The target is cytochrome b-c1 complex subunit 7 from Aculeata.

Target sequence: MFTVRKLAFELSGYNKYGVYTHDMIDYTDPVVREALRRLPKDMLDARNFRIIRAMQLNFLKTYLPREKWVTFEQDLEYRYLGQYIKEIEAERAEIQKFGCLNYSDTDWPADKPI

Starting binder: MFAKFARSLRRVANNTDDPEEFRRMFFVLLYYYLELLDSDDEEFIRRAIRLFRELFREVRRRAAAQ

Predicted complex (target, then binder):
């Protein structure tokens, strides 16, 4: 049952700060930024709290009590951006397939990476 | 898929002053992209580790110069 994914999760160490992997992904990715825009407010607020707490724990070089650590199974079950990312990628593929719009860096905010 | 991973990892390397934080972020990113692939893709992992070693060397060098 042990996989490279589980090992990578455990070696990251961020689960000891009580954050999920989807809290940590690169928000400069235009797909991820759009997914965060679609996220319900209560989920976004909870995400922001977890990130702020993790930053404080990292600064203090301490961890949450073990009972509060995110487990690999909990992280797998809480991929809250996954549905939005899948939808956004499908939408982008559909637009490009039909060729109705010029897909360039200027179709999105100028500062987003592609 | 690897191109996105590589771009993200390079961004972290350029914005991280602490080699240990960079190492932790590498595992976060590796986990995330392997989950997107829904597999422990050996070629992806090999390329990821090679890129990490190259960038980690640069991050350590930069940290030592400070």
């Amino acid at each position: 049952m042990f996989t490279v994914r589980k090992l990578a999760f455990e070696l990251s160490g961020y689960n000891k700060y009580g954050v999920y992997t989807h809290d940590m992904i690169d928000y400069t990715d235009p797909v991820v930024r759009e997914a965060l825009r679609r996220l319900p407010k209560d989920m976004l607020d909870a995400r922001n709290f977890r990130i702020i707490r993790a930053m404080q724990l990292n600064f203090l070089k301490t961890y949450l009590p073990r009972e509060k650590w995110v487990t690999f199974e909990q992280d797998l079950e809480y991929r809250y951006l996954g549905q939005y990312i899948k939808e956004i990628e499908a939408e982008r593929a559909e637009i490009q397939k039909f060729g109705c719009l010029n897909y360039s860096d200027t179709d999105w905010p100028a500062d987003k990476p592609i | 898929m690897f191109a996105k991973f590589a771009r993200s990892l390079r961004r972290v390397a350029n914005n991280t002053d602490d080699p240990e934080e960079f190492r932790r972020m590498f595992f976060v990113l590796l986990y995330y992209y392997l989950e997107l692939l829904d597999s422990d893709d050996e070629e992806f992992i090999r390329r990821a580790i090679r890129l990490f070693r190259e960038l980690f060397r640069e991050v350590r060098r930069r940290a030592a110069a400070q």

All structures and binding changes here are computed, not measured, with each outcome reflecting how a prediction rates that variant's interface.

The first mutant, M25->S with V28->P and S39->P, scores below the starting binder, which remains the reference. Neither is placed reliably on the target, so contacts cannot explain the difference, although a proline at position 28 may disrupt the binder's second helix.

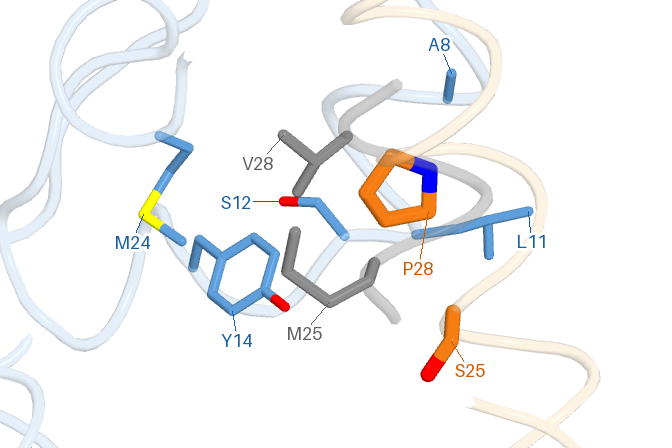
V28->P and M25->S near target A8, L11, S12, Y14 and M24, with old side chains gray, new ones orange and target residues blue. Throughout, dashed lines are the polar contacts of just the one model drawn; a bond that most other predictions lack is treated as absent in the text.

Y31->F with E35->Q leaves predicted affinity about the same, and neither mutation is kept. From helix 2, the binder's F31 lies against target R5, F9, T21, F72 and L76, and its Q35 rests on target R5. These contacts bring no clear advantage over the start.

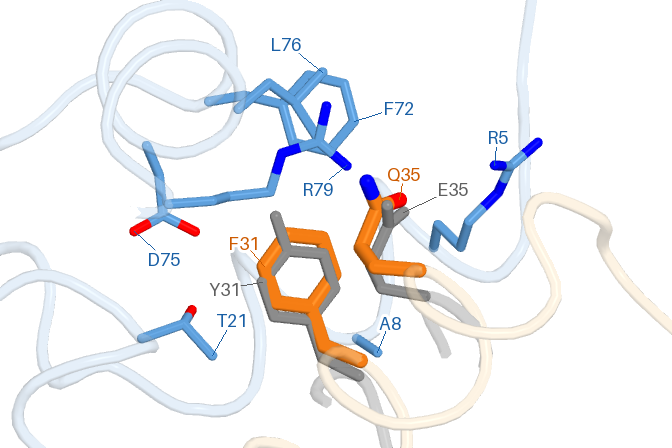
Y31->F and E35->Q beside target R5, T21, F72 and L76.

K4->N with E35->Q also scores about level with the reference and is set aside. Binder Q35 hydrogen-bonds to target R5 this time, while N4, in the binder's first helix, finds no lasting partner.

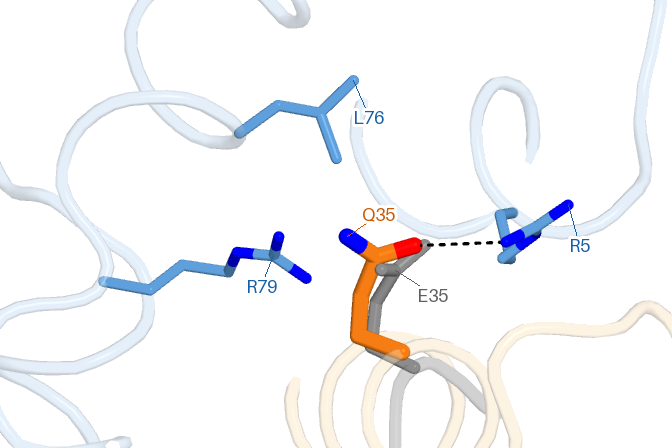
E35->Q with target R5, L76 and R79.

Y32->Q comes out ahead in the prediction and becomes the reference. The glutamine, on helix 2, hydrogen-bonds to the backbone of target T21 and M24 and leans on target I25. As the only mutation, it earns the credit. A slim, flexible polar side chain probably reaches these backbone groups more easily than a tyrosine ring does.

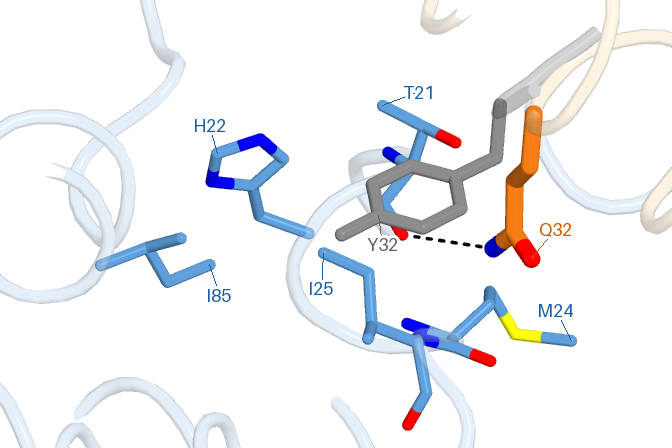
Y32->Q among target T21, H22, M24 and I25.

With S8->H, Q32->L and E35->Y, predicted affinity decreases sharply, and the mutant is dropped. It has no dependable binding position. Leucine cannot make the side-chain hydrogen bonds of binder Q32, and tyrosine cannot replace the salt bridges from binder E35 to target R5 and R79. Either loss could matter, as could extra bulk at binder position 8, where serine only grazes target D26.

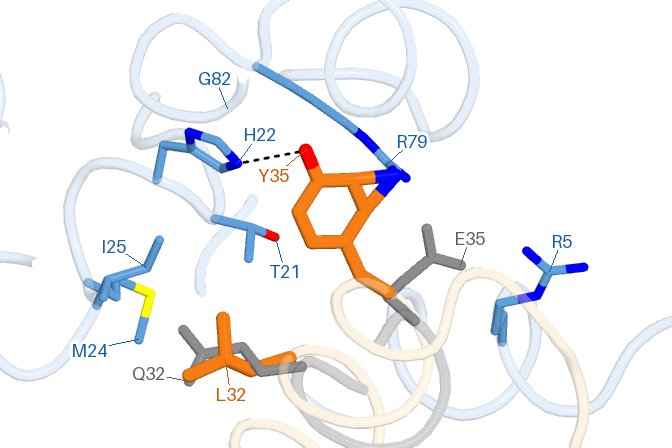
E35->Y and Q32->L near target R5, T21, M24, I25 and R79.

The mutant carrying R11->Q, S39->A and I45->L scores far below the reference, and its placement is uncertain. Removing the salt bridge from binder R11 to target D26 is a plausible cause. However, the other mutations alter a light contact with target R5 and packing against target V4, so the blame cannot be assigned.

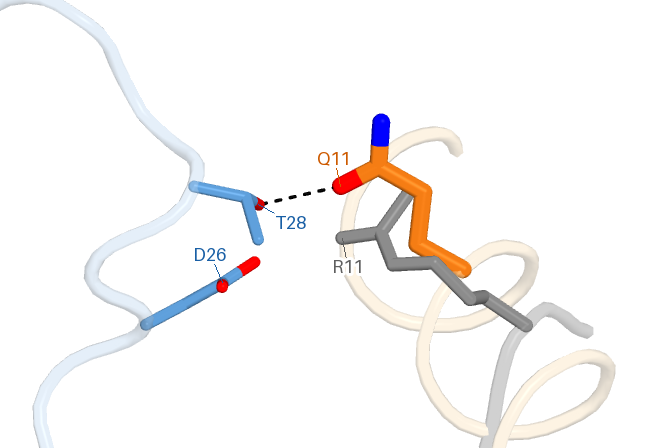
R11->Q beside target D26 and T28.

R24->Y, L30->I and Q32->H together are far inferior by the score. In the reference, binder R24 lies along target S12 and Y14 and hydrogen-bonds to target N58, while binder L30 just brushes target A8. The mutant has no settled position, perhaps because rigid rings at 24 and 32 cannot reproduce the contacts of flexible polar side chains.

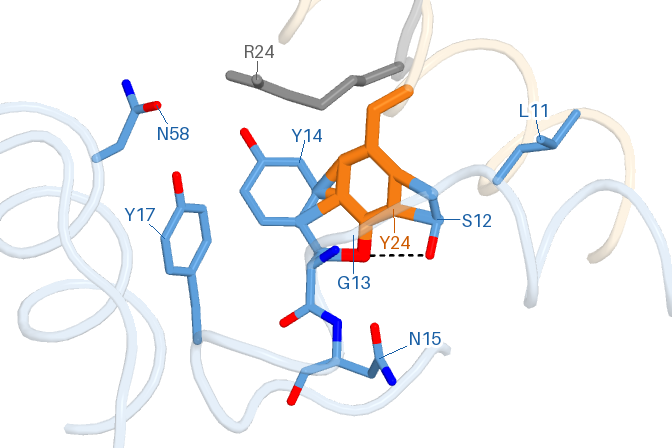
R24->Y with target S12, Y14 and N58.

Combining R11->F, R23->Q and R24->Y also puts the binder far behind in the prediction, so the reference stands. Phenylalanine cannot form the salt bridge to target D26, and binder R23, which only skims target L11, seems to have less to lose. No reliable complex emerges. Both mutants containing R24->Y fare badly, but neither isolates it.

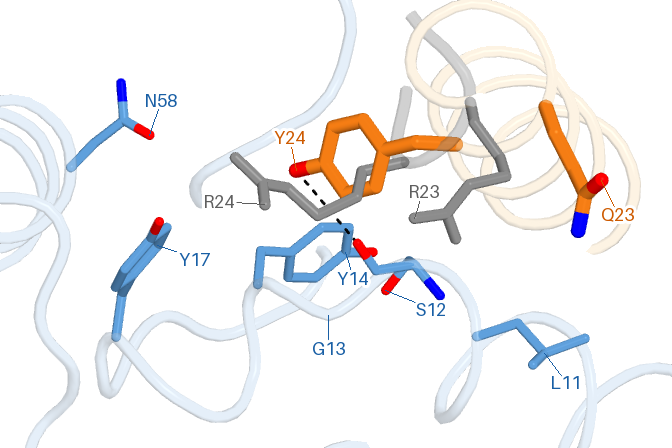
R24->Y and R23->Q near target L11, S12, Y14 and N58.

Predicted affinity increases with Q32->E and E35->N, and both are carried forward. Binder E32 exchanges the backbone hydrogen bonds for one to target H22, stays against target I25 and forms a salt bridge with target R79. Binder N35 gives up the salt bridges of the old glutamate but rests against target R79. Nearby, binder Y31 loses a hydrogen bond to target R79 and gains packing on target D75. In effect the negative charge moves one helical turn, to where it may be better placed.

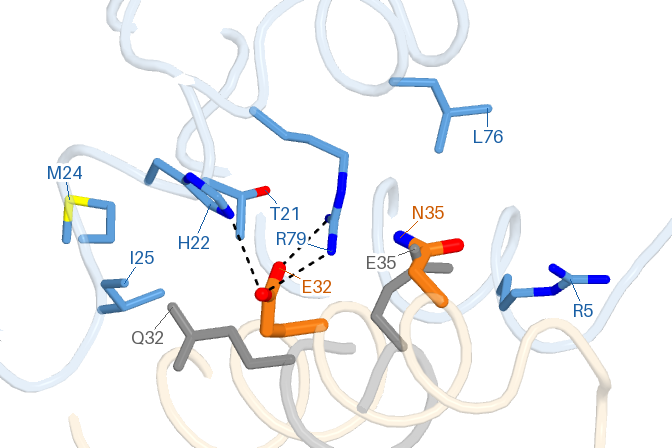
Q32->E and E35->N among target R5, H22, I25 and R79.

N15->R, Y31->L and E54->R give a mutant that is superior by the score and takes over as the reference. Where the asparagine has no stable contact, binder R15 forms a salt bridge with target D26, lies on target Y27 and T28, and hydrogen-bonds to the latter. Binder L31 retains only target R5 and F9 from the tyrosine's wider set of partners, and binder R54 makes no lasting contact. Binder S8 also settles against target D26 and binder N35 hydrogen-bonds to target R5, while binder L34 leaves target V4. The added grip on the target's acidic loop is a likely source of the gain, though it is not tested alone.

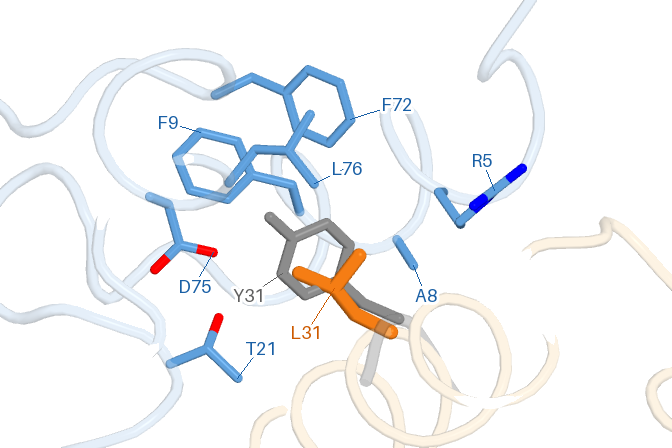
Y31->L beside target R5, A8, F9, T21, F72 and D75.

L31->A alone scores far below the reference and is rejected. The binder no longer docks convincingly, which suggests that a methyl group is too small to replace the leucine's packing against target R5 and F9.

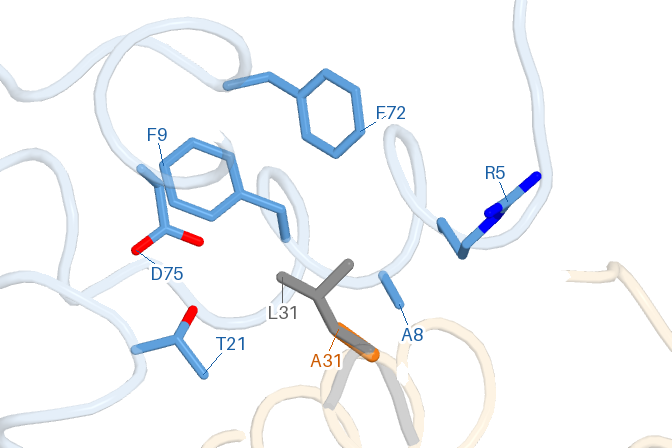
L31->A with target R5, A8 and F9.

The pair R24->K and M25->Q is expected to reduce affinity greatly and is not kept. Lysine still lies on target S12 and Y14 but lacks the hydrogen bond that the arginine now makes to target Y17. Glutamine hardly reaches target Y14, whereas methionine packs against both target Y14 and M24. Helix 1 also loses packing on target D26 and T28, and a new hydrogen bond from binder E21 to target Y14 evidently does not compensate.

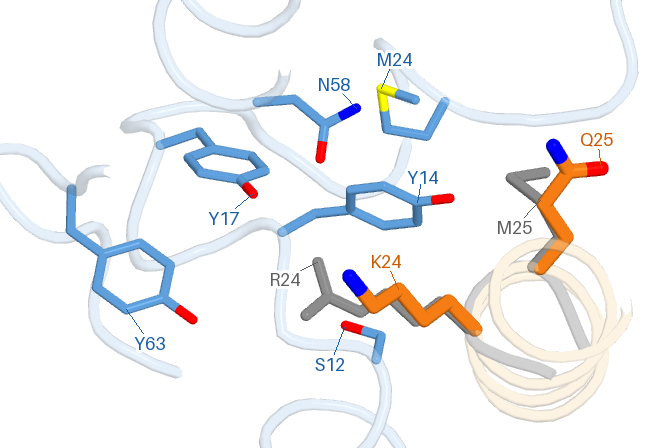
R24->K and M25->Q near target S12, Y14, Y17 and M24.

M25->R, L31->E and D40->A come out far behind in the prediction, with no trustworthy placement. Two hydrophobic contact residues become charged. Alanine also removes the carboxylate of binder D40, a loop residue that pairs with target R5 and hydrogen-bonds to the backbone of target V4. Any of the three could be responsible.

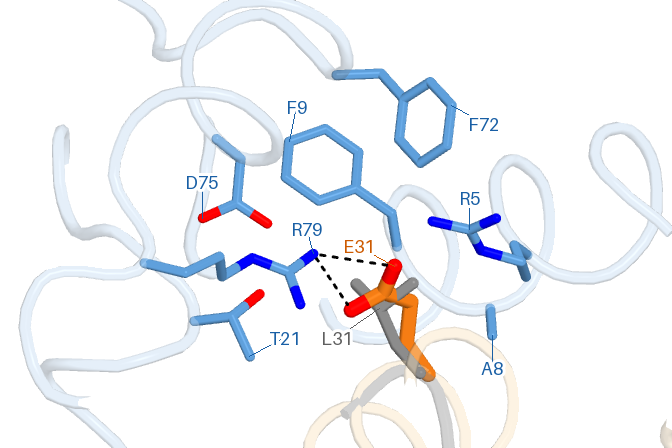
L31->E among target R5, F9, F72 and D75.

For R11->K, L31->W and D40->E, predicted affinity again decreases steeply, leaving the reference unchanged. The mutant's position is unresolved even though every charge is preserved. Tryptophan may be too large, lysine may not span target D26 and D29 as arginine does, or glutamate may overshoot the backbone of target V4.

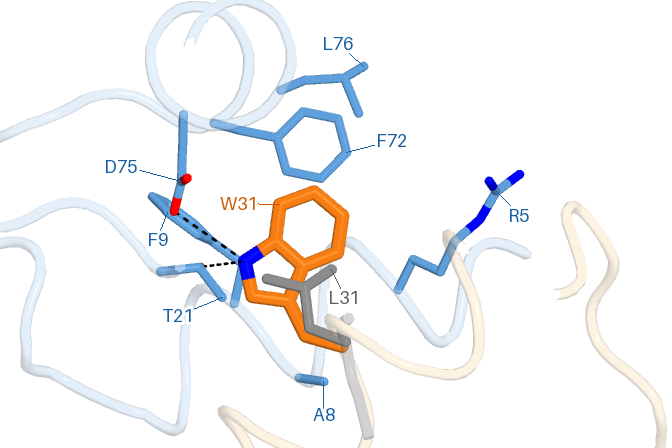
L31->W beside target R5, F9, F72 and L76.

The mutant with V28->T, D38->G and I45->T scores above the reference and replaces it. Binder T28 keeps the valine's contact with target Y14 but trades target M24 and I25 for T21. Binder G38 loses a salt bridge to target R5, and binder T45 retains only a faint contact with target V4. Meanwhile, binder S8 gains a hydrogen bond to target D26, and binder L34 and D40 gain packing on target V4 and F2, respectively. The mutated residues' own contacts do not explain the gain, but smaller side chains at 38 and 45 may let their neighbours seat better.

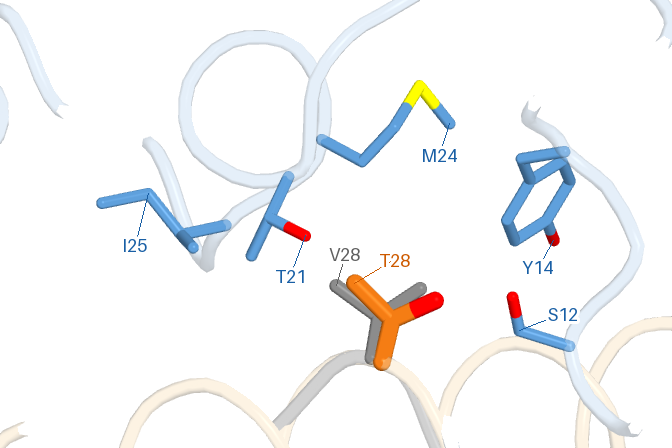
Binder V28->T with target Y14, T21, M24 and I25.

R11->K with D40->N is far inferior by the score and is discarded. In the reference, binder R11 bridges target D26 and D29 and hydrogen-bonds to target T28. Binder D40 bonds to the backbone of target T3, V4 and R5 and pairs with the charge of that arginine. The mutant lacks a reliable fit, possibly because lysine offers fewer hydrogen-bonding directions, or because neutral asparagine is less suited to the start of a target helix.

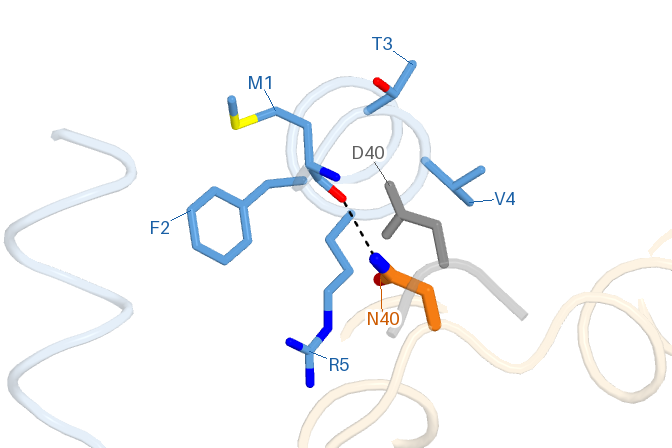
D40->N near target F2, T3, V4 and R5.

The best design scores far above the start and carries N15->R, V28->T, Y31->L, Y32->E, E35->N, D38->G, I45->T and E54->R.

Final binder: MFAKFARSLRRVANRTDDPEEFRRMFFTLLLEYLNLLGSDDEEFTRRAIRLFRRLFREVRRRAAAQ

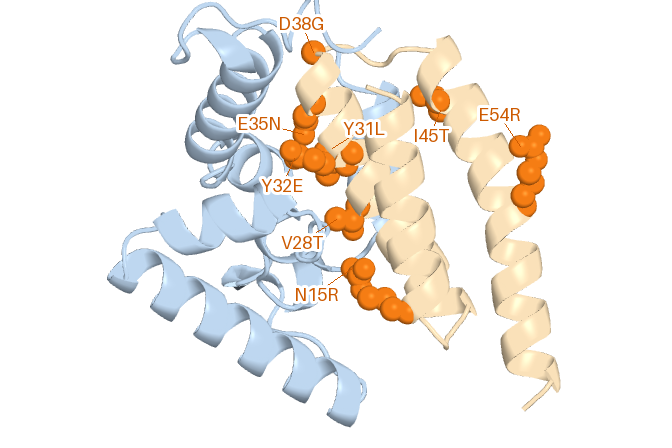
The final complex, with the target pale blue, the binder pale orange and side chains that differ from the start as orange spheres.

The predictions favor a binder that holds three parts of this target. On helix 1, arginines at 11 and 15 and a serine at 8 engage the target's acidic loop from D26 to D29, while binder K4 pairs with target E89. In the loop after helix 2, an aspartate at 40 meets the backbone of target T3 to R5.

Between them, helix 2 carries the middle of the interface. The favored arrangement puts binder R24, M25 and T28 around target Y14, binder F27 against target A8, L11 and S12, and binder L34 on target V4 and R5. Position 31 suits a substantial hydrophobic side chain such as leucine, with tyrosine and phenylalanine tolerated in earlier designs. Position 32 suits a flexible polar one, ideally glutamate facing target H22 and R79, accompanied by asparagine at binder position 35.

The clearest thing to avoid is alanine at 31. The predictions also disfavor glutamate or tryptophan there, proline at 28, leucine or histidine at 32, and even conservative replacements of binder R11, R24 and D40 or polar ones of M25, although all of these appear only alongside other mutations.